# Designing a nanobody against gas vesicle protein F

The target is gas vesicle protein F, a cyanobacterial protein associated with the gas-filled compartments that give cells buoyancy. The site consists mostly of loops, including the C-terminal tail, with contributions from helices and strands.

Target sequence, possibly a single domain: MSSGLYLYGIFPDPIPETVTLQGLDSQLVYSQIIDGFTFLYSEAKQEKYLASRRNLISHEKVLEQAMHAGFRTLLPLRFGLVVKNWETVVTQLLQPYKAQLRELFQKLAGRREVSVKIFWDSKAELQAMMDSHQDLKQKRDQMEGKALSMEEVIHIGQLIESNLLSRKESIIQVFFDELKPLADEVIESDPMTEDMIYNAAFLIPWENESIFSQQVESIDHKFDERLRIRYNNFTAPYTFAQIS

Starting nanobody: QVQLVESGGGSVQAGGSLRLSCAASGYIFSVNFIGWFRQAPGKEREGVAALLTSSGSPYYADSVKGRFTVSLDNAKNTVYLQMNSLKPEDTALYYCAALVRPDYDALSAEDYDYWGQGTQVTVSA

The two are predicted to dock like this:
Amino acid sequence: MSSGLYLYGIFPDPIPETVTLQGLDSQLVYSQIIDGFTFLYSEAKQEKYLASRRNLISHEKVLEQAMHAGFRTLLPLRFGLVVKNWETVVTQLLQPYKAQLRELFQKLAGRREVSVKIFWDSKAELQAMMDSHQDLKQKRDQMEGKALSMEEVIHIGQLIESNLLSRKESIIQVFFDELKPLADEVIESDPMTEDMIYNAAFLIPWENESIFSQQVESIDHKFDERLRIRYNNFTAPYTFAQIS
Amino acid sequence: QVQLVESGGGSVQAGGSLRLSCAASGYIFSVNFIGWFRQAPGKEREGVAALLTSSGSPYYADSVKGRFTVSLDNAKNTVYLQMNSLKPEDTALYYCAALVRPDYDALSAEDYDYWGQGTQVTVSA
């Protein structure tokens, strides 16, 4: 027998047998209905799966295939989740969380998750700022030719950091103001690197994606293509499909 | 949403050891990676170690390989970072983070979705 059940996701709607889904190692993906919830799964061939690029993409594509087939409301399960049998699925994944799952699926119904990540070249932006501000350029040139006090070095660094932060905040505000009205919910994450300036997920009505996409393009043009925008308009709702 | 609480930070002399804890709560069956990141003053937040939640498979930055060990206690939903042979260069604010997408870059901060508040680690010469 197999090593158990490899689980992909939980859905509020039945998924017909006529929907053919292909998973890890090109395995067929089946559905099982329990207490009004549908689980997508394959027979697990291993207890543990390598998180290779191929395997991670294969896992993600199962959910995307289901969404393409019209099953757009779901809770994605983690990669490599192998459970011994359906009794364990019920006792560990379903029964303790039924109310939260129903509430989640009500929130997600008729909606989709889109994500926007915005990057700039922080080195190039710093250089452009230094080149365009004569007093900052003059201070930089003085530093190169002089021994400066610790206080002077700190002040110049603080001024540079403040100017870059202000520019980032201006860009962020434009994206938030233009995109927020299209969304039922927004989750913004802190940018973690100097080159990332905006990281947000939006929960939008399914039909609003084309307008959302147009607005992202419109905002991109406002910044003379100095930004790199990663817009993901078709994904499982990883950010918003969370229960407590 | 997934919540993460770090603990175990503190001060230690070079060559010493610390163990950081990251207690995770929420629906952990949807969390692919739990990772440790650090940020020193004036530097970018960088990946230190990460763990694939389904198998416990660890990932390490080159700068910490052989010195740091990441592990998972499934019963407590807690990920540990054992830091041995600490150097002054390891001084930083350490964050625990959760990645819910099935992305393949476990050490890239830009891919992580949920973050703890951070715990300070200070290594004196």
């Amino acid at each position: 027998m197999s090593s158990g059940l490899y689980l992909y996701g939980i859905f509020p709607d039945p998924i017909p047998e006529t929907v053919t889904l292909q998973g890890l190692d090109s395995q067929l993906v089946y559905s099982q209905i329990i207490d009004g919830f549908t689980f997508l799964y394959s027979e697990a061939k291993q207890e543990k799966y390598l998180a290779s690029r191929r395997n991670l993409i294969s896992h993600e594509k199962v959910l995307e295939q289901a969404m393409h087939a019209g099953f757009r409301t779901l809770l994605p399960l983690r990669f490599g989740l192998v459970v011994k049998n359906w009794e364990t699925v019920v006792t560990q994944l379903l029964q303790p969380y039924k109310a939260q799952l129903r509430e989640l699926f009500q929130k997600l119904a008729g909606r989709r998750e889109v994500s926007v990540k915005i990057f700039w070249d922080s080195k190039a932006e710093l250089q452009a700022m230094m080149d365009s501000h004569q007093d900052l350029k003059q201070k930089r040139d003085q530093m190169e030719g002089k021994a400066l006090s610790m206080e002077e070095v700190i002040h110049i660094g603080q001024l540079i950091e403040s100017n870059l932060l202000s520019r980032k905040e201006s860009i962020i505000q434009v994206f938030f103001d233009e995109l927020k009205p299209l969304a039922d919910e927004v989750i913004e994450s802190d940018p973690m690197t100097e080159d990332m300036i905006y990281n947000a997920a939006f929960l939008i009505p399914w039909e609003n994606e084309s307008i959302f996409s147009q607005q992202v393009e419109s905002i991109d043009h406002k910044f003379d293509e100095r930004l790199r925008i990663r817009y993901n308009n078709f994904t499982a709702p990883y950010t918003f499909a969370q229960i407590s | 949403q997934v919540q993460l609480v770090e603990s175990g930070g503190g001060s230690v002399q070079a060559g010493g050891s610390l163990r950081l804890s990251c207690a995770a709560s929420g629906y952990i069956f949807s969390v692919n990676f739990i990772g440790w990141f650090r940020q020193a003053p004036g530097k970018e937040r960088e990946g230190v170690a990460a763990l694939l939640t389904s198998s416990g498979s660890p990932y390490y930055a080159d700068s910490v390989k052989g010195r740091f060990t990441v592990s998972l206690d499934n019963a407590k939903n807690t990920v540990y970072l054992q830091m041995n042979s600490l150097k002054p260069e390891d001084t930083a604010l350490y964050y625990c983070a959760a990645l819910v997408r099935p992305d393949y870059d476990a050490l890239s901060a830009e891919d992580y979705d949920y973050w703890g508040q951070g715990t300070q680690v200070t290594v004196s010469a």

All structures and binding effects described here come from computation, not experiment. Numbering is sequential along each chain, with no antibody scheme. Mutated positions belong to the binder, and the residues they touch to the target. Each candidate is built on and compared with the incumbent, the best design so far.

## Val100Leu and Glu110Asp

In CDR3, Val100 rests on Tyr238, while Glu110 contacts Phe119 and Met196 and makes a backbone hydrogen bond to Lys117. The pair is predicted to be beneficial and is carried forward. Leu100 keeps Tyr238, and Asp110 hydrogen-bonds to Thr193. The shorter acid may suit that loop, though either mutation could be responsible.

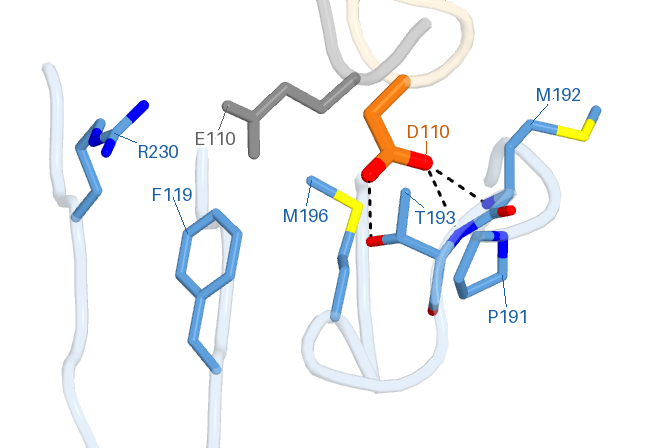
Glu110Asp near Phe119, Thr193 and Met196, with the old side chain gray, the new one orange and target residues blue. Here and below, any dashes link polar atoms that lie close in one sampled model; the discussion ignores those that don't recur across predictions.

## Asn32Tyr and Ala109Val

Asn32 in CDR1 lies against Arg78 and hydrogen-bonds to the Phe79 backbone; Ala109 in CDR3 touches Met192. This candidate is predicted to bind worse. Val109 retains Met192, and Tyr32 reaches Leu56 but gives up the hydrogen bond, which extra packing may not repay.

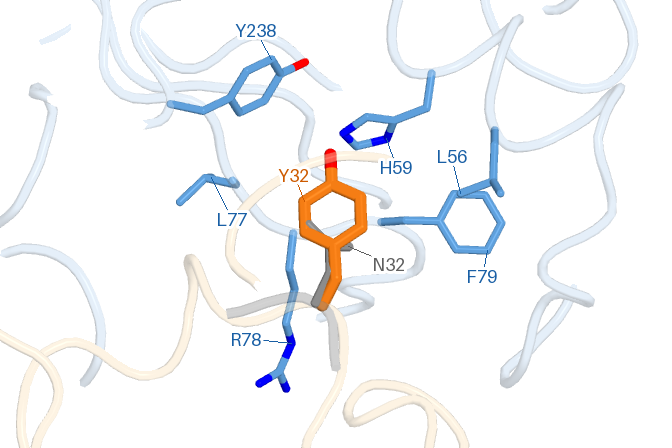
Asn32Tyr beside Leu56, Arg78 and Phe79.

## Ser30Asn, Thr53Met, Arg101His and Asp113Asn

Ser30 (CDR1) and Asp113 (CDR3) only graze the target. Thr53 (CDR2) contacts Arg78, and Arg101 (CDR3) lies on Tyr238 and hydrogen-bonds to Thr235. The candidate comes out ahead in the prediction, so all four stay. Asn30 gains a hydrogen bond to the Ala241 backbone, Met53 and His101 preserve the packing, and Asn113 remains peripheral. The new bond may help, but credit cannot be apportioned.

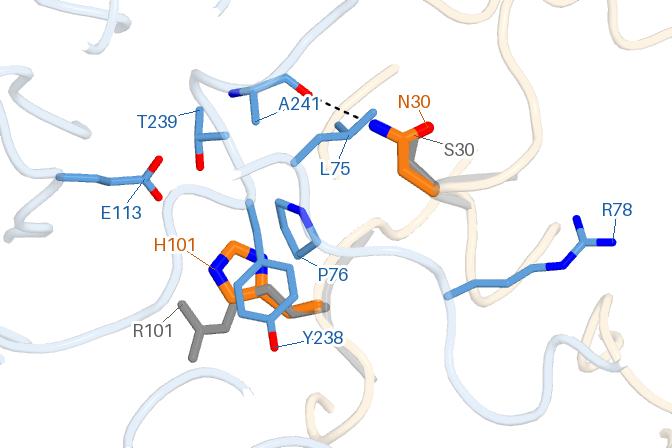
Arg101His and Ser30Asn, with Arg78, Tyr238 and Ala241.

## Phe29Asp and Leu52Met

Phe29 in CDR1 sits against Leu81, Gln92 and Leu93 and pairs backbone to backbone with Arg78. Leu52 in CDR2 touches Phe79. The prediction is strongly deleterious. Met52 adds Ala51, and Asp29 forms a salt bridge with Arg78 but loses the ring's packing. An ion pair is probably a poor substitute for covering those leucines.

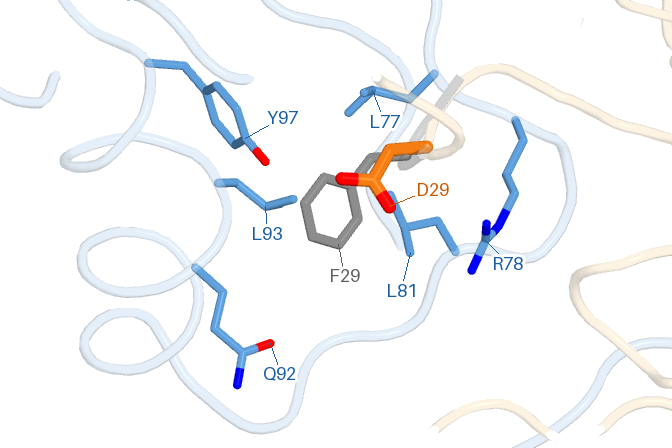
Phe29Asp among Arg78, Leu81, Gln92 and Leu93.

## Asn32Tyr and Pro102Arg

Asn32 holds the Phe79 backbone, and Pro102 in CDR3 contacts Glu60 and Tyr238. This candidate is predicted to bind far worse. Tyr32 again lacks the hydrogen bond, while Arg102 leaves Tyr238 and hardly reaches Glu60 despite their opposite charges. Proline's rigidity may also help shape the loop.

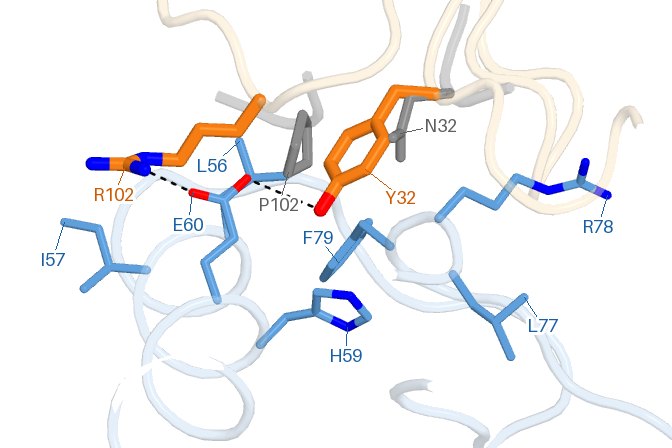
Asn32Tyr and Pro102Arg near Leu56, Glu60 and Phe79.

## Tyr27Trp and Tyr114Met

Tyr27 in CDR1 meets Leu75, Tyr97 and Ile243 and hydrogen-bonds to the Leu93 backbone. Tyr114 in CDR3 hydrogen-bonds to Gln242. Predicted binding improves, making this the incumbent. Trp27 trades its hydrogen bond for packing on Leu93, while Met114 merely brushes Gln242, and binder Asn30 loses its Ala241 bond. The larger ring plausibly covers this hydrophobic patch better, though its effect is not isolated.

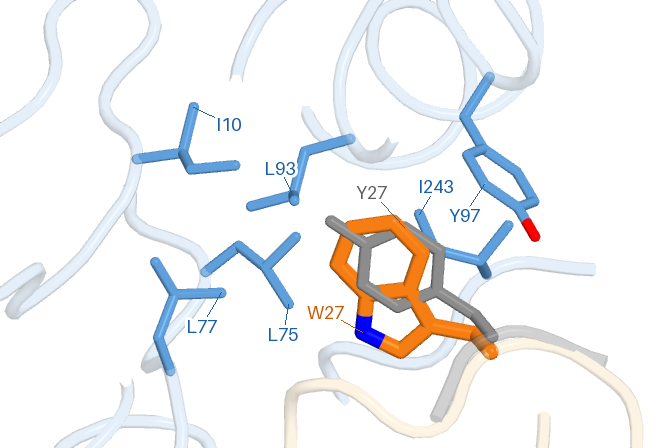
Tyr27Trp with Leu75, Leu93, Tyr97 and Ile243.

## Gly26Leu, Ser55Arg, Leu100Phe and Asp103Gly

Gly26 (CDR1) skims Tyr97, Ser55 (CDR2) touches Lys48, Leu100 rests on Tyr238, and Asp103 (CDR3) lies against the like-charged Glu60. Together the mutations are predicted to be deleterious. Arg55 adds Tyr49 and Leu50 and Phe100 adds Gln242, but Leu26 and Gly103 touch little. Binder Gln1 loses its hold on the target's tail, one possible cost.

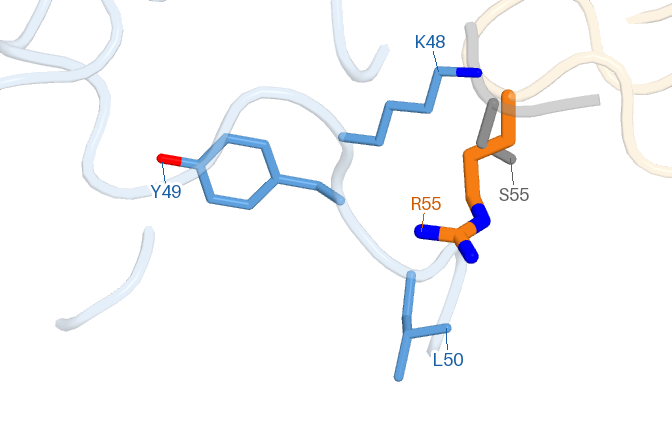
Ser55Arg beside Lys48, Tyr49 and Leu50.

## Ile28Leu and Asp103Phe

Ile28 in CDR1 hydrogen-bonds to Arg78 through its backbone, and Asp103 neighbors Glu60. The pair is predicted to be neutral, so the incumbent stands. Leu28 keeps the bond, and Phe103 removes the charge repulsion and packs against Leu56, Ile57 and Glu60. The contacts do not explain why this brings no gain.

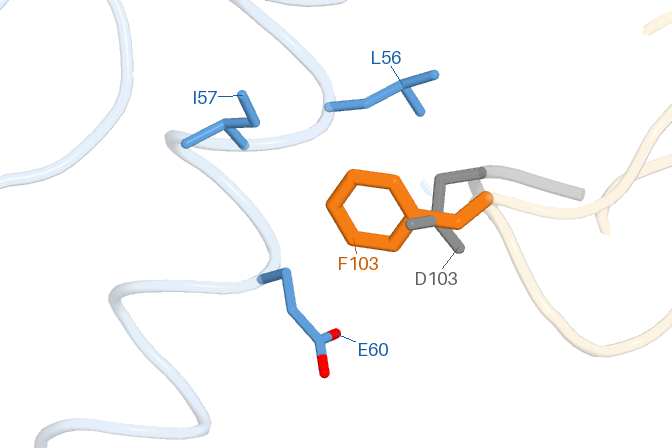
Asp103Phe against Leu56, Ile57 and Glu60.

## Ile28Asn, Ser55Pro, Leu100Lys and Asp110Thr

Ile28, Ser55 and Leu100 touch Arg78, Lys48 and Tyr238 respectively; Asp110 hydrogen-bonds to Thr193 and the Met192 backbone. The candidate falls behind in the prediction. Asn28 and Pro55 keep their partners, and Lys100 adds hydrogen bonds to the Tyr238 and Thr239 backbone. Thr110 retains only Met196 packing, so its lost bonds are a plausible cause.

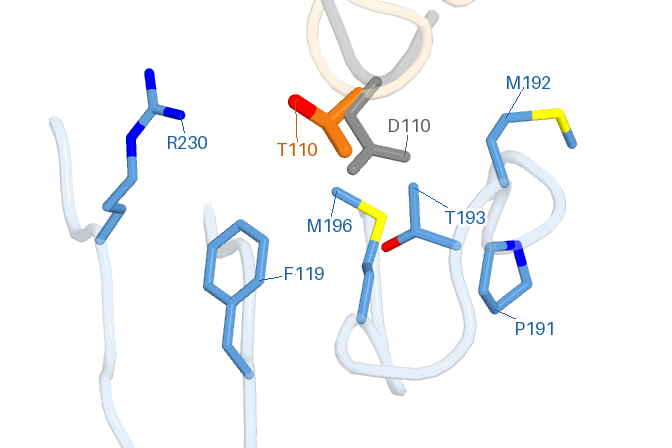
Asp110Thr near Met192, Thr193 and Met196.

## Trp27Glu and His101Asp

Trp27 covers Leu75, Leu93, Tyr97 and Ile243, and His101 lies on Tyr238. Predicted binding is much worse, and the complex is too uncertain to read contacts from. Replacing both rings with acids probably sacrifices packing and sets charge against nonpolar surface.

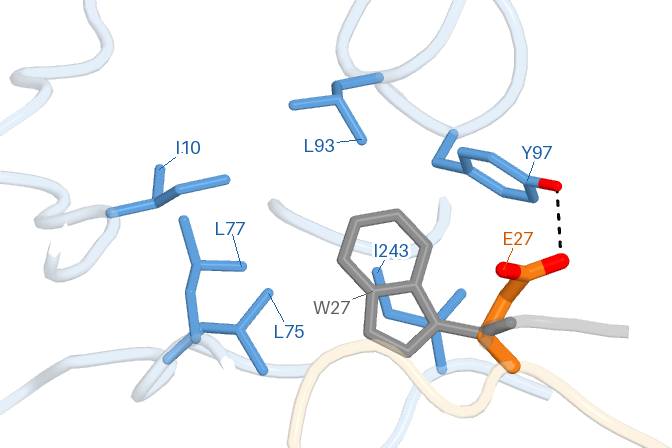
Trp27Glu with Leu75, Leu93, Tyr97 and Ile243.

## Phe29Ile and His101Met

Phe29 contacts Leu81, Gln92, Leu93 and the Arg78 backbone, while His101 contacts Tyr238. The candidate is predicted to bind worse. Met101 keeps Tyr238, and Ile29 keeps both leucines but loses Gln92 and the backbone bond. Hydrophobicity alone seems insufficient at position 29.

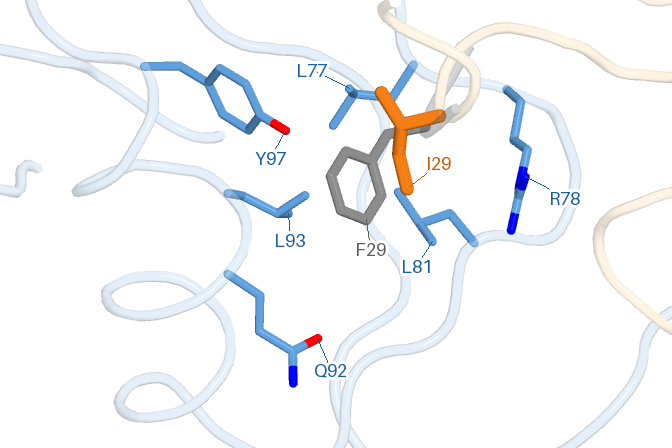
Phe29Ile among Arg78, Leu81, Gln92 and Leu93.

## Ser55Asn and Pro102Arg

Ser55 touches Lys48, and Pro102 meets Glu60 and Tyr238. This combination comes out far behind in the prediction. Asn55 adds a hydrogen bond to the Tyr49 backbone, while Arg102 contacts Glu60 but again abandons Tyr238. Similar losses with different companion mutations cast suspicion on Pro102Arg.

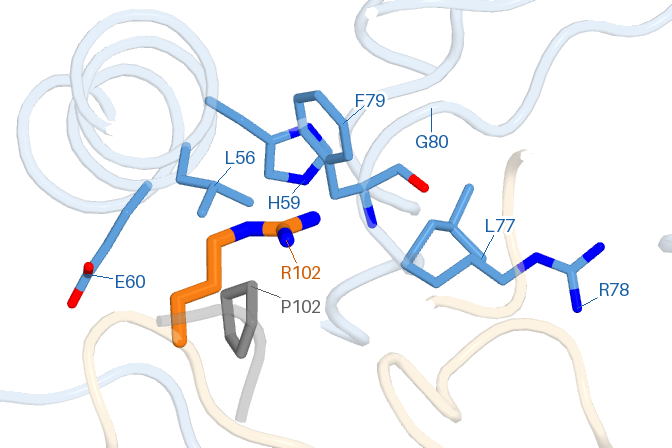
Pro102Arg near Leu56, His59 and Glu60.

## Phe29Thr and Ser55Glu

Phe29 lies on the Leu81 and Leu93 patch, and Ser55 on Lys48. The mutations are predicted to be strongly deleterious. Glu55 gains Leu50 and a hydrogen bond to the Ala51 backbone, but no salt bridge with Lys48. Thr29 keeps only the Arg78 backbone bond and is probably too small to cover the leucines.

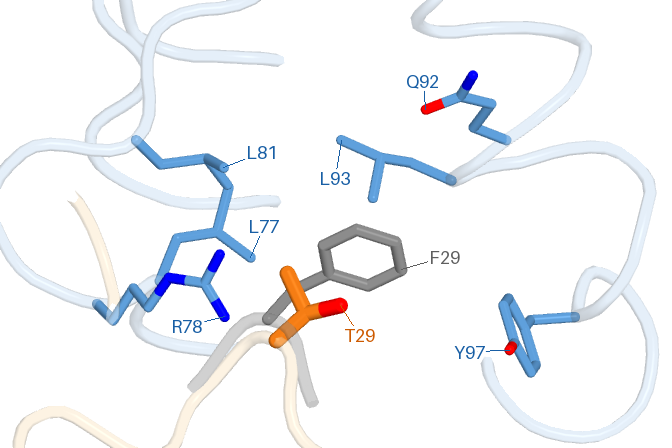
Phe29Thr with Arg78, Leu81 and Leu93.

## Phe29Ile and Asn30His

Phe29 spans Leu81, Gln92 and Leu93, whereas Asn30 has only glancing contacts, including Gln242. Predicted binding declines. His30 settles against Gln242, but Ile29 retains only Leu81, and binder Gln1 leaves the target's tail. The branched side chain again seems a poor stand-in for the ring.

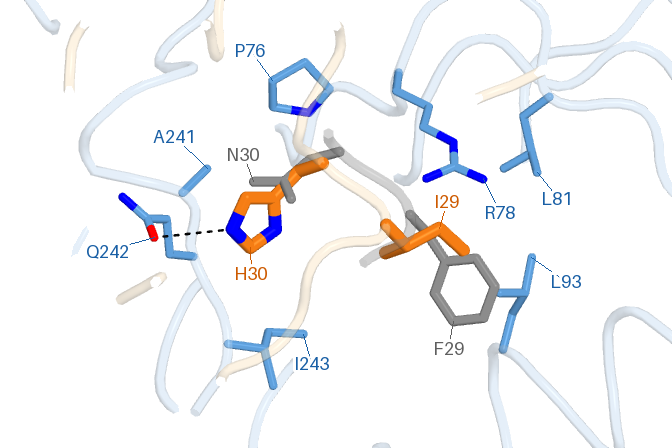
Phe29Ile and Asn30His near Leu81, Leu93 and Gln242.

## Ile28Glu and Phe29Gln

Both original residues hydrogen-bond to Arg78 through their backbones, and Phe29 also covers Leu81, Gln92 and Leu93. The prediction puts this candidate behind. Both bonds survive, but Gln29 packs only on Leu93. Keeping partial packing, as isoleucine does, may explain a smaller loss than with aspartate or threonine.

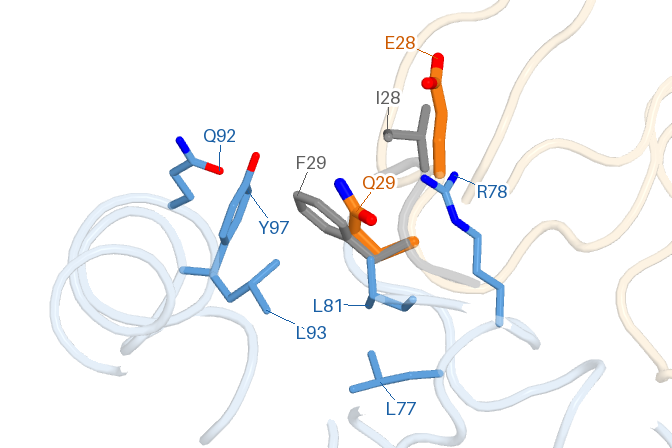
Phe29Gln and Ile28Glu with Arg78, Leu81 and Leu93.

## Val31Gly and Ser55Gln

Val31 in CDR1 just grazes Arg78, and Ser55 touches Lys48. The candidate is predicted to bind much worse. Gly31 makes a backbone hydrogen bond to Arg78 and Gln55 bonds to the Tyr49 backbone, but the pose shifts: binder Trp27 loses Leu75 as binder Phe29 moves onto it. Glycine may loosen CDR1, although Gln55 could also be responsible.

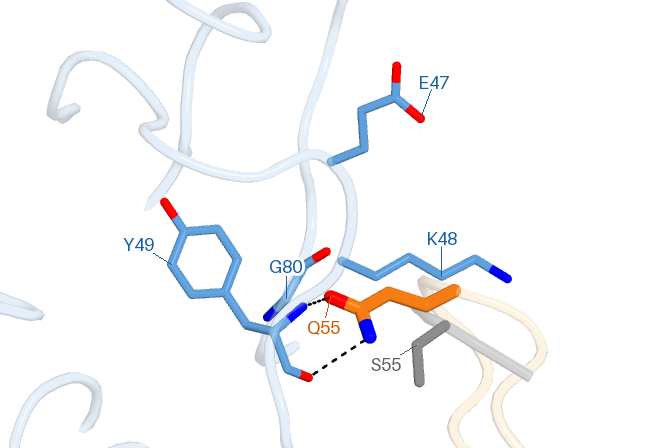
Ser55Gln beside Lys48, Tyr49 and Gly80.

## Gly26Leu and Leu100Gly

Gly26 skims Tyr97, and Leu100 rests on Tyr238. The predicted effect is strongly deleterious. Leu26 finds no stable partner, and Gly100 almost loses Tyr238. As in the other Gly26Leu candidate, binder Gln1 leaves the tail and binder Leu52 leaves Phe79, so an altered CDR1 may compound the missing packing.

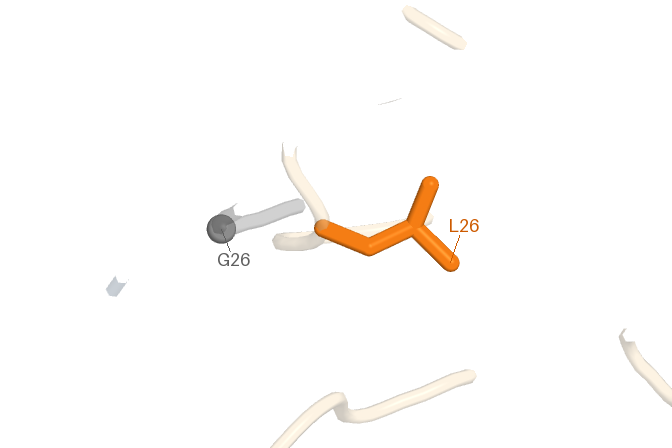
Gly26Leu, with the old binder overlaid on the new pose and no target residue close enough to draw.

## The resulting design

The best design carries Tyr27Trp, Ser30Asn, Thr53Met, Val100Leu, Arg101His, Glu110Asp, Asp113Asn and Tyr114Met. It is predicted to bind far better than the start, with a confidently modelled interface.

Final nanobody: QVQLVESGGGSVQAGGSLRLSCAASGWIFNVNFIGWFRQAPGKEREGVAALLMSSGSPYYADSVKGRFTVSLDNAKNTVYLQMNSLKPEDTALYYCAALLHPDYDALSADDYNMWGQGTQVTVSA

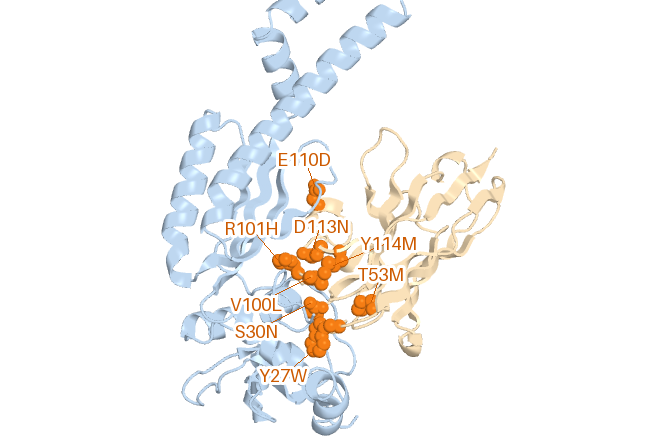
The final complex, with the target pale blue, the binder pale orange and side chains that differ from the start as orange spheres.

## What this target wants from a binder

The predictions favor large aromatics in CDR1: Trp27 on the target's Leu75, Leu93, Tyr97 and Ile243, and Phe29 on its Leu81, Gln92 and Leu93. Every candidate replacing Phe29 falls behind. Nearby, the binder's backbone at 28 and 29 holds target Arg78, and the small polar Asn32 and Ser54 bond to the target's Phe79 backbone.

In CDR3, they favor Leu100, His101 and Pro102 around target Tyr238, Asp110 hydrogen-bonded to the target's Met192–Thr193 loop, and Asp111 paired with target Lys117. The framework contributes too, with binder Arg45 and Trp115 on target Met192 and binder Gln1 on the tail.

They argue against acids in place of the rings, tyrosine at 32, arginine at 102, leucine at 26 and glycine at 31 or 100, and no candidate replacing Ser55 gains. Because mutations always come in groups, these assignments remain inferences. Overall, the predictions favor preserving hydrophobic packing and loop shape over adding peripheral contacts.